The target was YhcF, a GntR-family DNA-binding transcriptional regulator from Staphylococcaceae: MSNLLNEKMPIYEQIRNWLADQIIDETLTEDDKIPSTNEIVTYFKVNHITVSKGVTELVDEGVLYKKRGVGMFVAEGAREKLLASRRQGFVENYLKPMLEEAKKLDLSESDIQKMIDKNGSESE

The starting binder was a 121-residue nanobody: QVQLQESGGGLEQPGGSLRLSCATSGVKLKRVPMGWYRQAPGKQRELVATFLSRGSILYADFVEGRFTISRDNAKNTVYLQMNGLRPEDTAVYYCHAFIFDKELGEYVEYWGQGTQVTVSS

Modelled complex:
Amino acid sequence: MSNLLNEKMPIYEQIRNWLADQIIDETLTEDDKIPSTNEIVTYFKVNHITVSKGVTELVDEGVLYKKRGVGMFVAEGAREKLLASRRQGFVENYLKPMLEEAKKLDLSESDIQKMIDKNGSESE
Amino acid sequence: QVQLQESGGGLEQPGGSLRLSCATSGVKLKRVPMGWYRQAPGKQRELVATFLSRGSILYADFVEGRFTISRDNAKNTVYLQMNGLRPEDTAVYYCHAFIFDKELGEYVEYWGQGTQVTVSS
């Protein structure tokens, strides 16, 4: 089950996540220029519509901003916004599915806490 | 100081297998689009397979499930396992990385020197 999220992700979402990850890890910071749509299309052989969708979602979220005729750039506060958004999504995309599966396996919250304690020290 | 060094090329028979390796330095493999391109004589360089981030992978259509890209972050190495080789796979295979350069304020491509793969006809 651990591999369900990567191989089935739409390509536009993969492009969006690639850019977002670089902002989160601070490779890209405020006012850095992201690659043009043409550069992304050229390097990854992904069509313009797919690239544009991924980039536009980040603009709509206020993570990127557009300078008309120049390109797209990392917005002020982008990293903080992405982290806040990812924390909100953590419950829906990871915690709730884990709890639903735990219910099917008759695991209590105490059981889950013990599993977290045991495995938390091993995961990193 | 990004450096990429390919190895593992050679001569194979149709249907055979090769595993290419790309040793890297100066690159954080998890965070950088990195993979393989190839160039046949008289043709332009074309994408074979590349990581985007966090396990996202793009393959060219001509791969048709025959090749698998992988990486070992502890060894700073990216691999291309090539199975079901065909004469049309004959090319120089290049390791490639696409990395933001803070000093330039732009993305830069890095290429290895290439390793020859030859599949007999």

The site was largely helical, with the target's aromatic Trp18, Tyr43 and Phe44 alongside its acidic Asp21, Asp25 and Asp32. All three of the nanobody's CDR loops met this surface, as did part of its framework. Numbering here is sequential along each chain, with no antibody scheme. Every structure and binding outcome below was predicted, not measured.

A script made each mutant by editing the template, meaning the best design so far.

## Mutant 1: M34I and Y107H

In CDR1, Met34 had no lasting target contact. In CDR3, Tyr107 lay against the target's Trp18, Ile34 and Pro35 and hydrogen-bonded to Gln22. Set against the starting design, the mutant showed superior predicted binding and became the template.

His107 kept the hydrogen bond and rested on the target's Leu28 and Pro35, while the binder's Ile34 stayed out of the interface. The smaller ring may have fitted better, or isoleucine may have steadied the fold, but neither edit was tested alone.

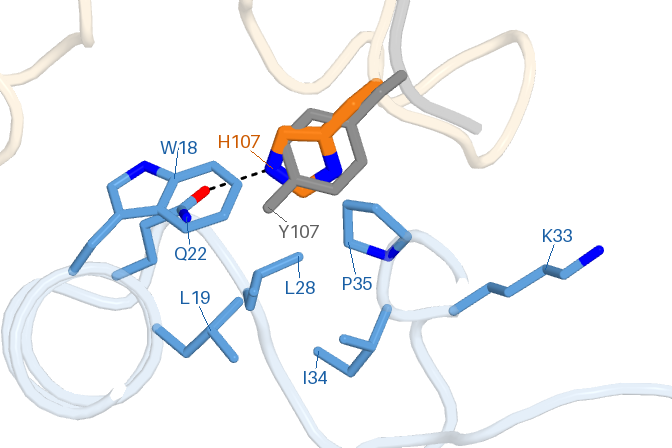
Y107H, with the old side chain in gray, the new one in orange, and target residues including Trp18, Gln22, Leu28 and Pro35 in blue. Throughout, dashed lines are the polar contacts of just the one model drawn; the text goes by what most predictions agree on, which may be fewer bonds.

## Mutant 2: L52V and K102R

Leu52 in CDR2 touched the target's Gln14 and Phe44, while Lys102 in CDR3 hydrogen-bonded to target Thr29 and formed a salt bridge with Asp32. The pair appeared beneficial to modelled binding, and both edits were carried forward.

Val52 kept the same partners. Arg102 preserved the salt bridge and hydrogen-bonded to the backbone of target Thr27, and the binder's Pro33 gained a backbone hydrogen bond to target Tyr43. Arginine's broad charged tip may have suited this loop, or the shorter valine may have allowed a closer approach.

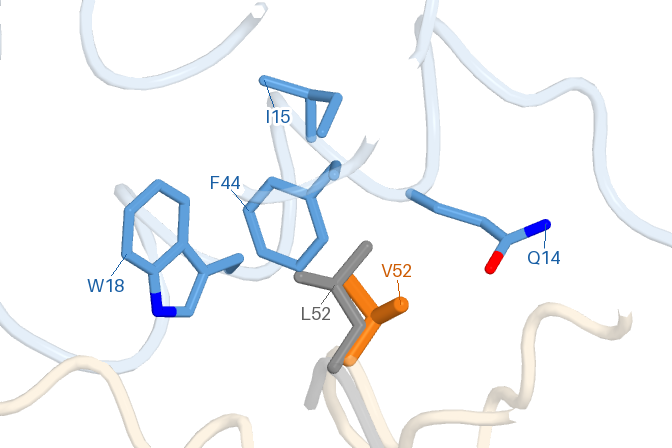
L52V beside the target's Gln14, Ile15, Trp18 and Phe44.

## Mutant 3: F51M

Phe51 in CDR2 only grazed the target's Phe44. The predicted affinity conferred by F51M trailed that of the template.

Met51 made no consistent contact, and the backbone of binder His96 lost a hydrogen bond to target Tyr43. The ring probably mattered inside the nanobody, supporting neighbors that faced the target.

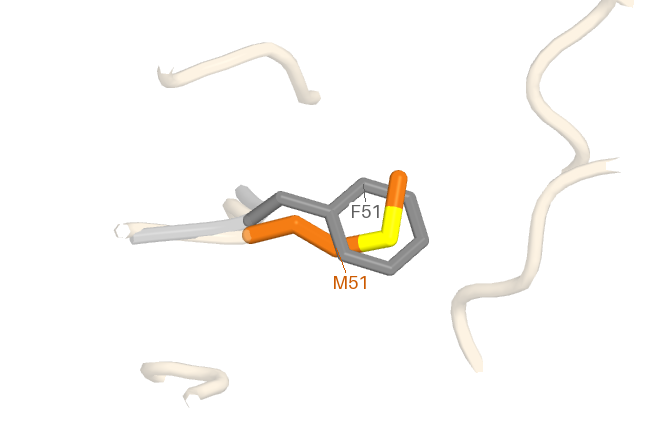
F51M, with no target residue near enough to be drawn.

## Mutant 4: T50L and R54W

Both edits fell in CDR2. Thr50 touched the target's Phe44, while Arg54 lay against target Asn17 and formed a salt bridge with Asp21, close to the positively charged Arg86. Compared with the template, this mutant's computed binding was inferior.

Leu50 reached the target's Tyr43 and Phe44. Trp54 met target Asp21 and Ile24, hydrogen-bonding to the former through its backbone, but the salt bridge was gone. That loss may have outweighed any relief from charge repulsion, though the bulkier leucine could also have displaced its neighbors.

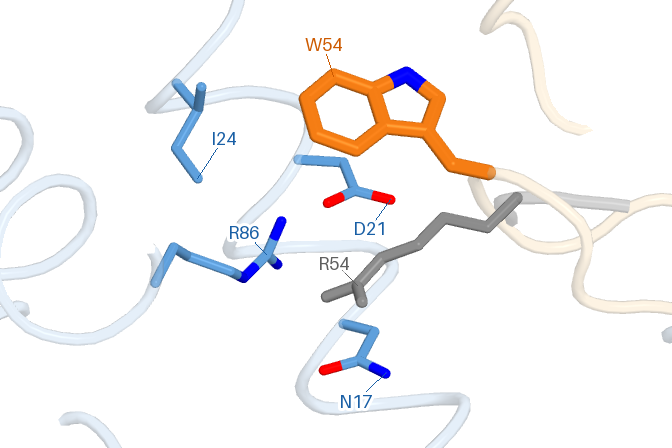
R54W among the target's Asn17, Asp21, Ile24 and Arg86.

## Mutant 5: F51L and F98H

Phe51 had little target contact, whereas Phe98 in CDR3 nestled against the target's Trp18, Pro35 and Tyr43. Together, the edits appeared severely detrimental to predicted binding.

No reliable pose emerged, so there were no new contacts to read. A smaller, polar histidine plausibly suited that hydrophobic patch poorly, although F51L may have contributed.

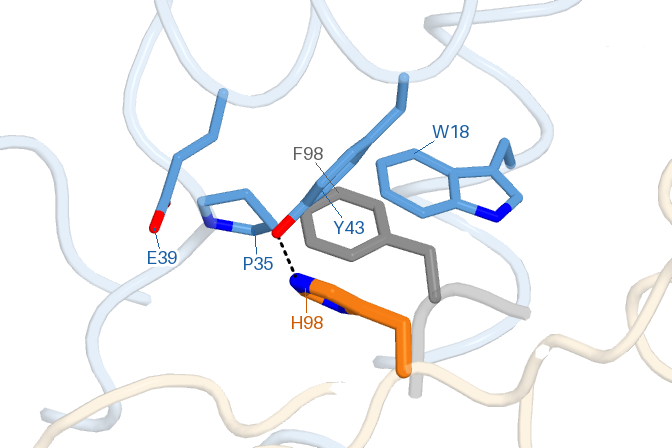
F98H with the target's Trp18, Pro35, Glu39 and Tyr43.

## Mutant 6: G35S and F100H

Gly35 in CDR1 brushed the target's Tyr43, and Phe100 in CDR3 covered target Thr27, Leu28 and Asp32. The affinity expected from these edits fell far short of the template's.

His100 no longer reached Thr27, Ser35 found no steady partner, and binder Pro33 lost its hydrogen bond to target Tyr43. Adding a side chain at position 35 may have crowded a tight spot, while histidine offered a less hydrophobic face than phenylalanine.

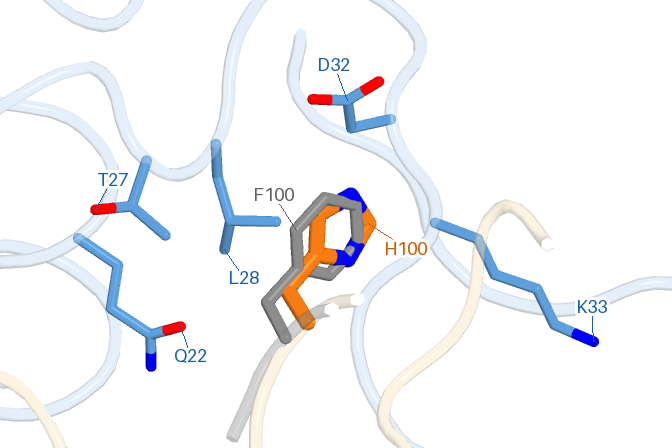
F100H near the target's Thr27, Leu28 and Asp32.

## Mutant 7: G35S and S56R

The same edit of Gly35 was paired with one at Ser56, a CDR2 residue resting on the target's Gln14. Set against the template, the mutant was far inferior in predicted binding.

It could not be placed confidently on the target. Two large setbacks sharing G35S cast suspicion on that edit, but the long, charged Arg56 could have done its own damage.

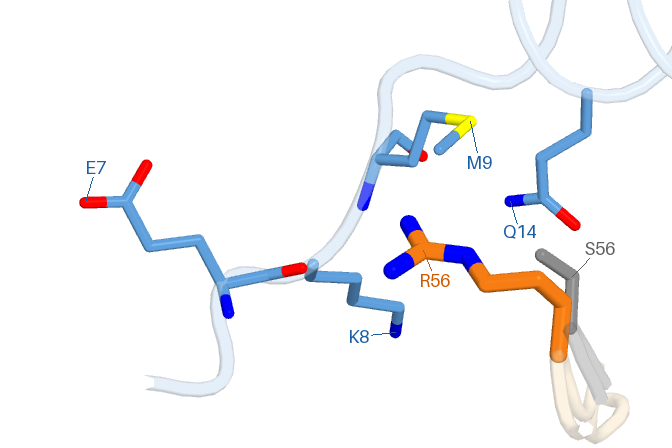
S56R laid onto the earlier design's pose, with the target's Glu7, Lys8, Met9 and Gln14.

## Mutant 8: P33S and F98Y

Pro33 in CDR1 touched the target's Trp18, Tyr43 and Phe44, and binder Phe98 shared the first two of those partners. The combination appeared detrimental to computed binding.

Both replacements kept the old contacts, and Ser33 even added a hydrogen bond to target Tyr43, although binder His96 lost its own. The contacts explained little. Losing proline's rigidity or burying new hydroxyl groups may have been costly.

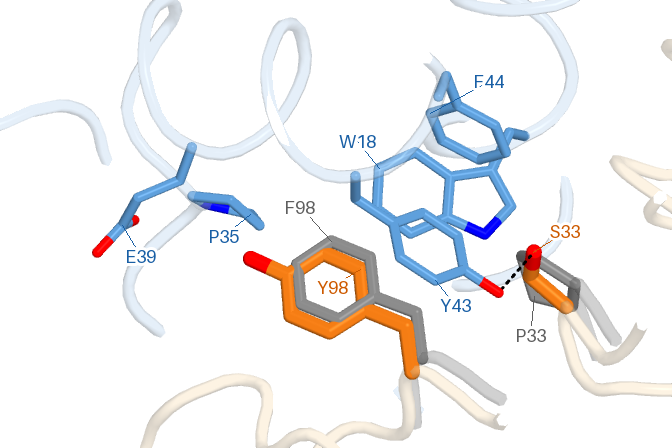
P33S and F98Y beside the target's Trp18, Pro35, Tyr43 and Phe44.

## Mutant 9: V52K and S53T

In CDR2, Val52 sat against the target's Gln14 and Phe44, and Ser53 against target Trp18. The predicted affinity conferred by this pair trailed the template's by a wide margin.

No dependable complex was obtained. Lysine probably put a charge where leucine and valine had supplied nonpolar packing, though threonine's extra methyl group could not be ruled out.

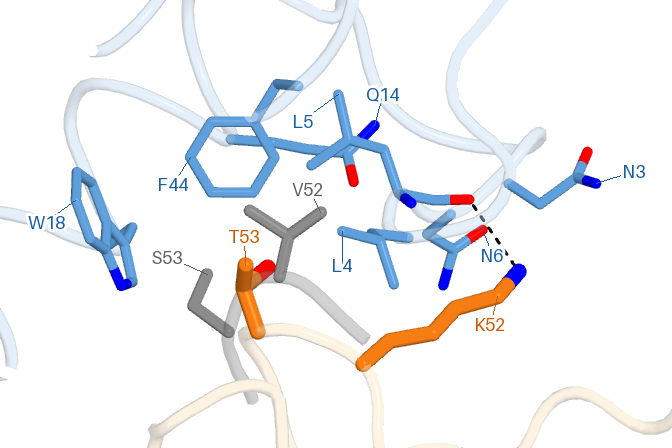
V52K and S53T with target residues including Gln14, Trp18 and Phe44.

## Mutant 10: E109P

Glu109, late in CDR3, leaned on the target's Tyr43. When the mutant was compared with the template, its modelled binding was superior, and it became the new template.

Pro109 had no persistent target contact, so contacts did not explain the gain. Proline may have stiffened the loop in a useful shape, or removing a negative charge may have helped near an acidic surface.

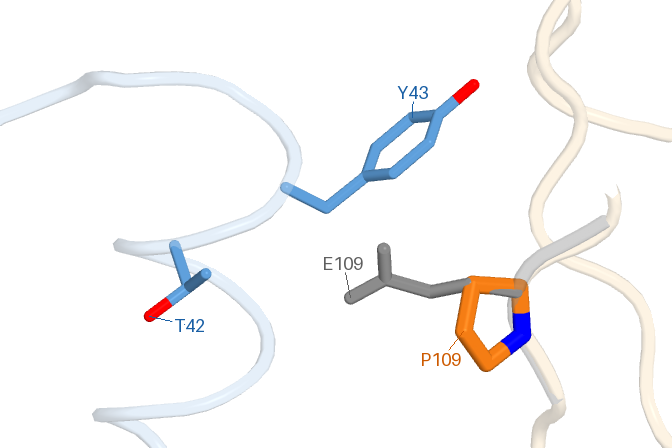
E109P near the target's Thr42 and Tyr43.

## Mutant 11: F98Q

This single edit removed the CDR3 ring that lay against the target's Trp18, Pro35 and Tyr43. F98Q appeared strongly detrimental to predicted binding.

The mutant's pose was too uncertain to interpret. With no accompanying edit, the loss belonged to position 98. Glutamine, like histidine and tyrosine before it, was more polar than phenylalanine, suggesting that this patch preferred a purely hydrophobic ring.

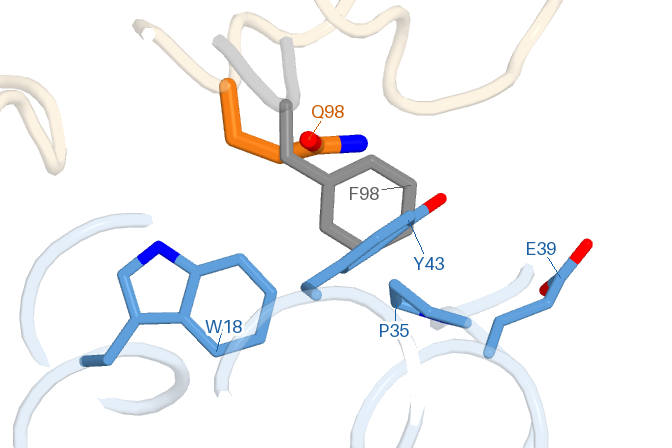
F98Q among the target's Trp18, Pro35, Glu39 and Tyr43.

## Mutant 12: L58I

Leu58 in CDR2 contacted the target's Ile11 and Phe44. The computed affinity conferred by L58I roughly equalled that of the template, which stayed unchanged.

Ile58 only skimmed those residues, along with target Gln14 and Val46. Close packing here seemed dispensable, at least with a similar hydrophobic side chain.

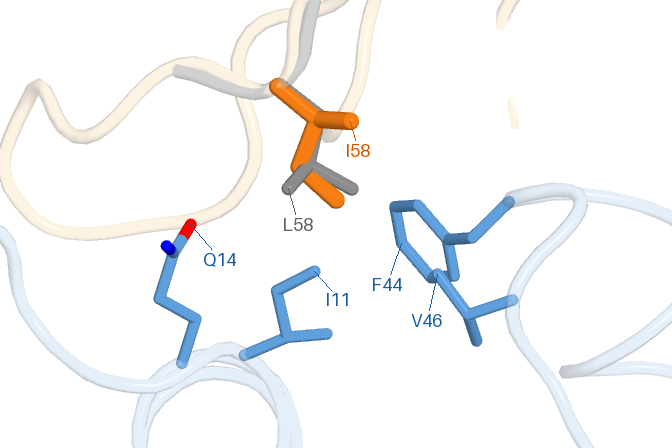
L58I beside the target's Ile11, Gln14, Phe44 and Val46.

## Mutant 13: I57T and L58I

L58I returned with an edit of its CDR2 neighbor Ile57, which scarcely reached the target's Gln14. Set against the template, the mutant's predicted binding was essentially indistinguishable, and neither edit was kept.

Thr57 remained marginal, while Ile58 rested on target Phe44. Position 57 probably contributed too little for its polarity to matter.

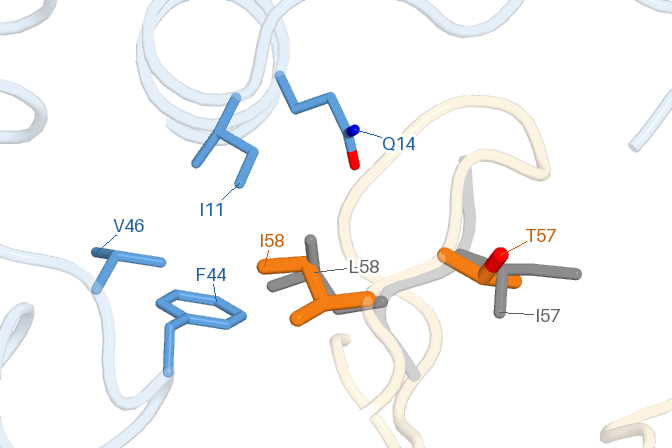
I57T and L58I with the target's Ile11, Gln14, Phe44 and Val46.

## Mutant 14: S53Y and F100I

The binder's Ser53 lay against the target's Asn17 and Trp18, and binder Phe100 against target Thr27, Leu28 and Asp32. These edits appeared highly detrimental to modelled binding.

No convincing pose was found. Tyrosine may have been too large for serine's place, or isoleucine a poor substitute for a flat ring.

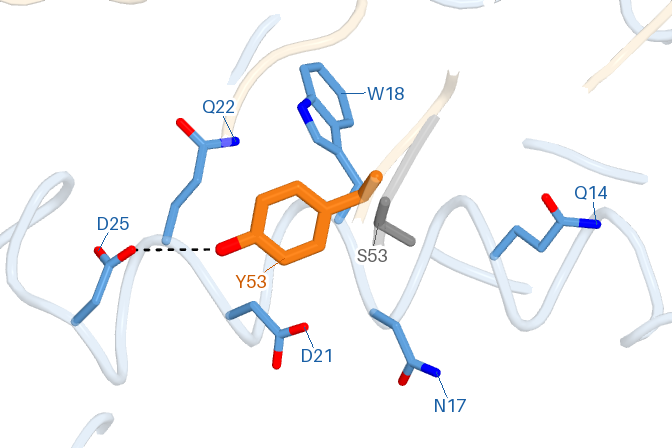
S53Y near target residues including Asn17, Trp18 and Asp21.

## Mutant 15: F51D and A97M

Phe51 in CDR2 and Ala97 in CDR3 made only glancing contact with the target's Phe44 and Tyr43, respectively. The pair's expected affinity trailed the template's.

Asp51 had no steady partner and Met97 still only grazed Tyr43, while binder Pro33 lost its hold on that target residue. As with the other Phe51 replacements, weakened internal support was plausible, though methionine's bulk could also have contributed.

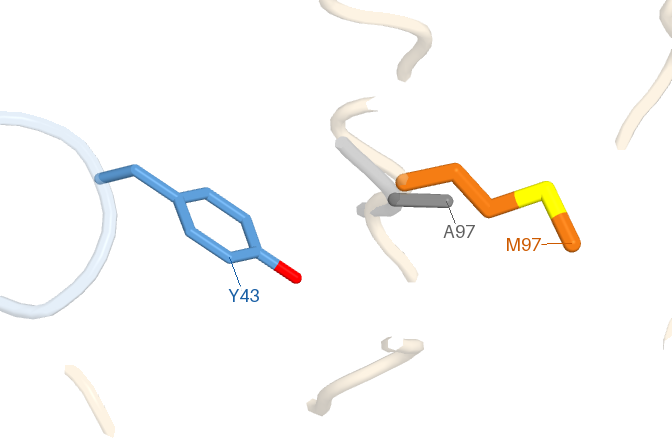
A97M beside the target's Tyr43.

## What the target wanted

The best design was mutant 10, carrying M34I, L52V, K102R, Y107H and E109P. Its predicted binding was far better than the starting nanobody's, with moderate confidence in the modelled interface.

Its sequence was: QVQLQESGGGLEQPGGSLRLSCATSGVKLKRVPIGWYRQAPGKQRELVATFVSRGSILYADFVEGRFTISRDNAKNTVYLQMNGLRPEDTAVYYCHAFIFDRELGEHVPYWGQGTQVTVSS

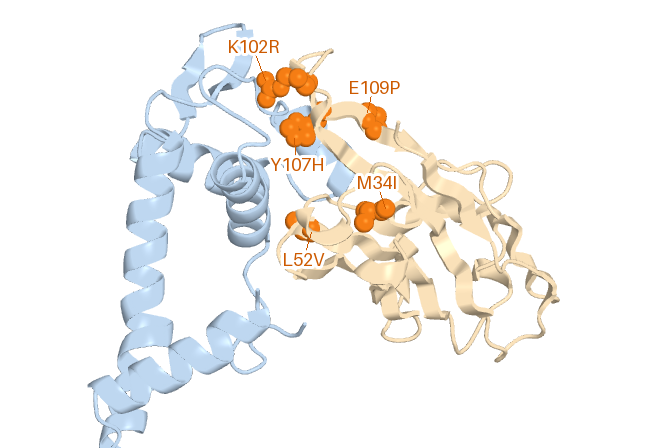
The final complex, with the target in pale blue, the binder in pale orange, and side chains that differ from the start as orange spheres.

The predictions favored nonpolar packing around the target's Trp18, Tyr43 and Phe44, supplied by the binder's Phe98, Pro33 and Val52. Nearby, they favored designs with Phe100 on target Leu28, His107 hydrogen-bonded to target Gln22, and the binder's Arg31, Arg54 and Arg102 paired with the target's Asp25, Asp21 and Asp32, respectively. Phe51 and Pro109 were preferred despite having little or no contact, while positions 57 and 58 tolerated modest changes.

The clearest predicted liabilities were a polar replacement for Phe98 and loss of the Phe51 ring. Paired edits also argued, less directly, against enlarging the binder's Gly35 or Ser53, putting a charge at position 52, or giving up Arg54 or Phe100.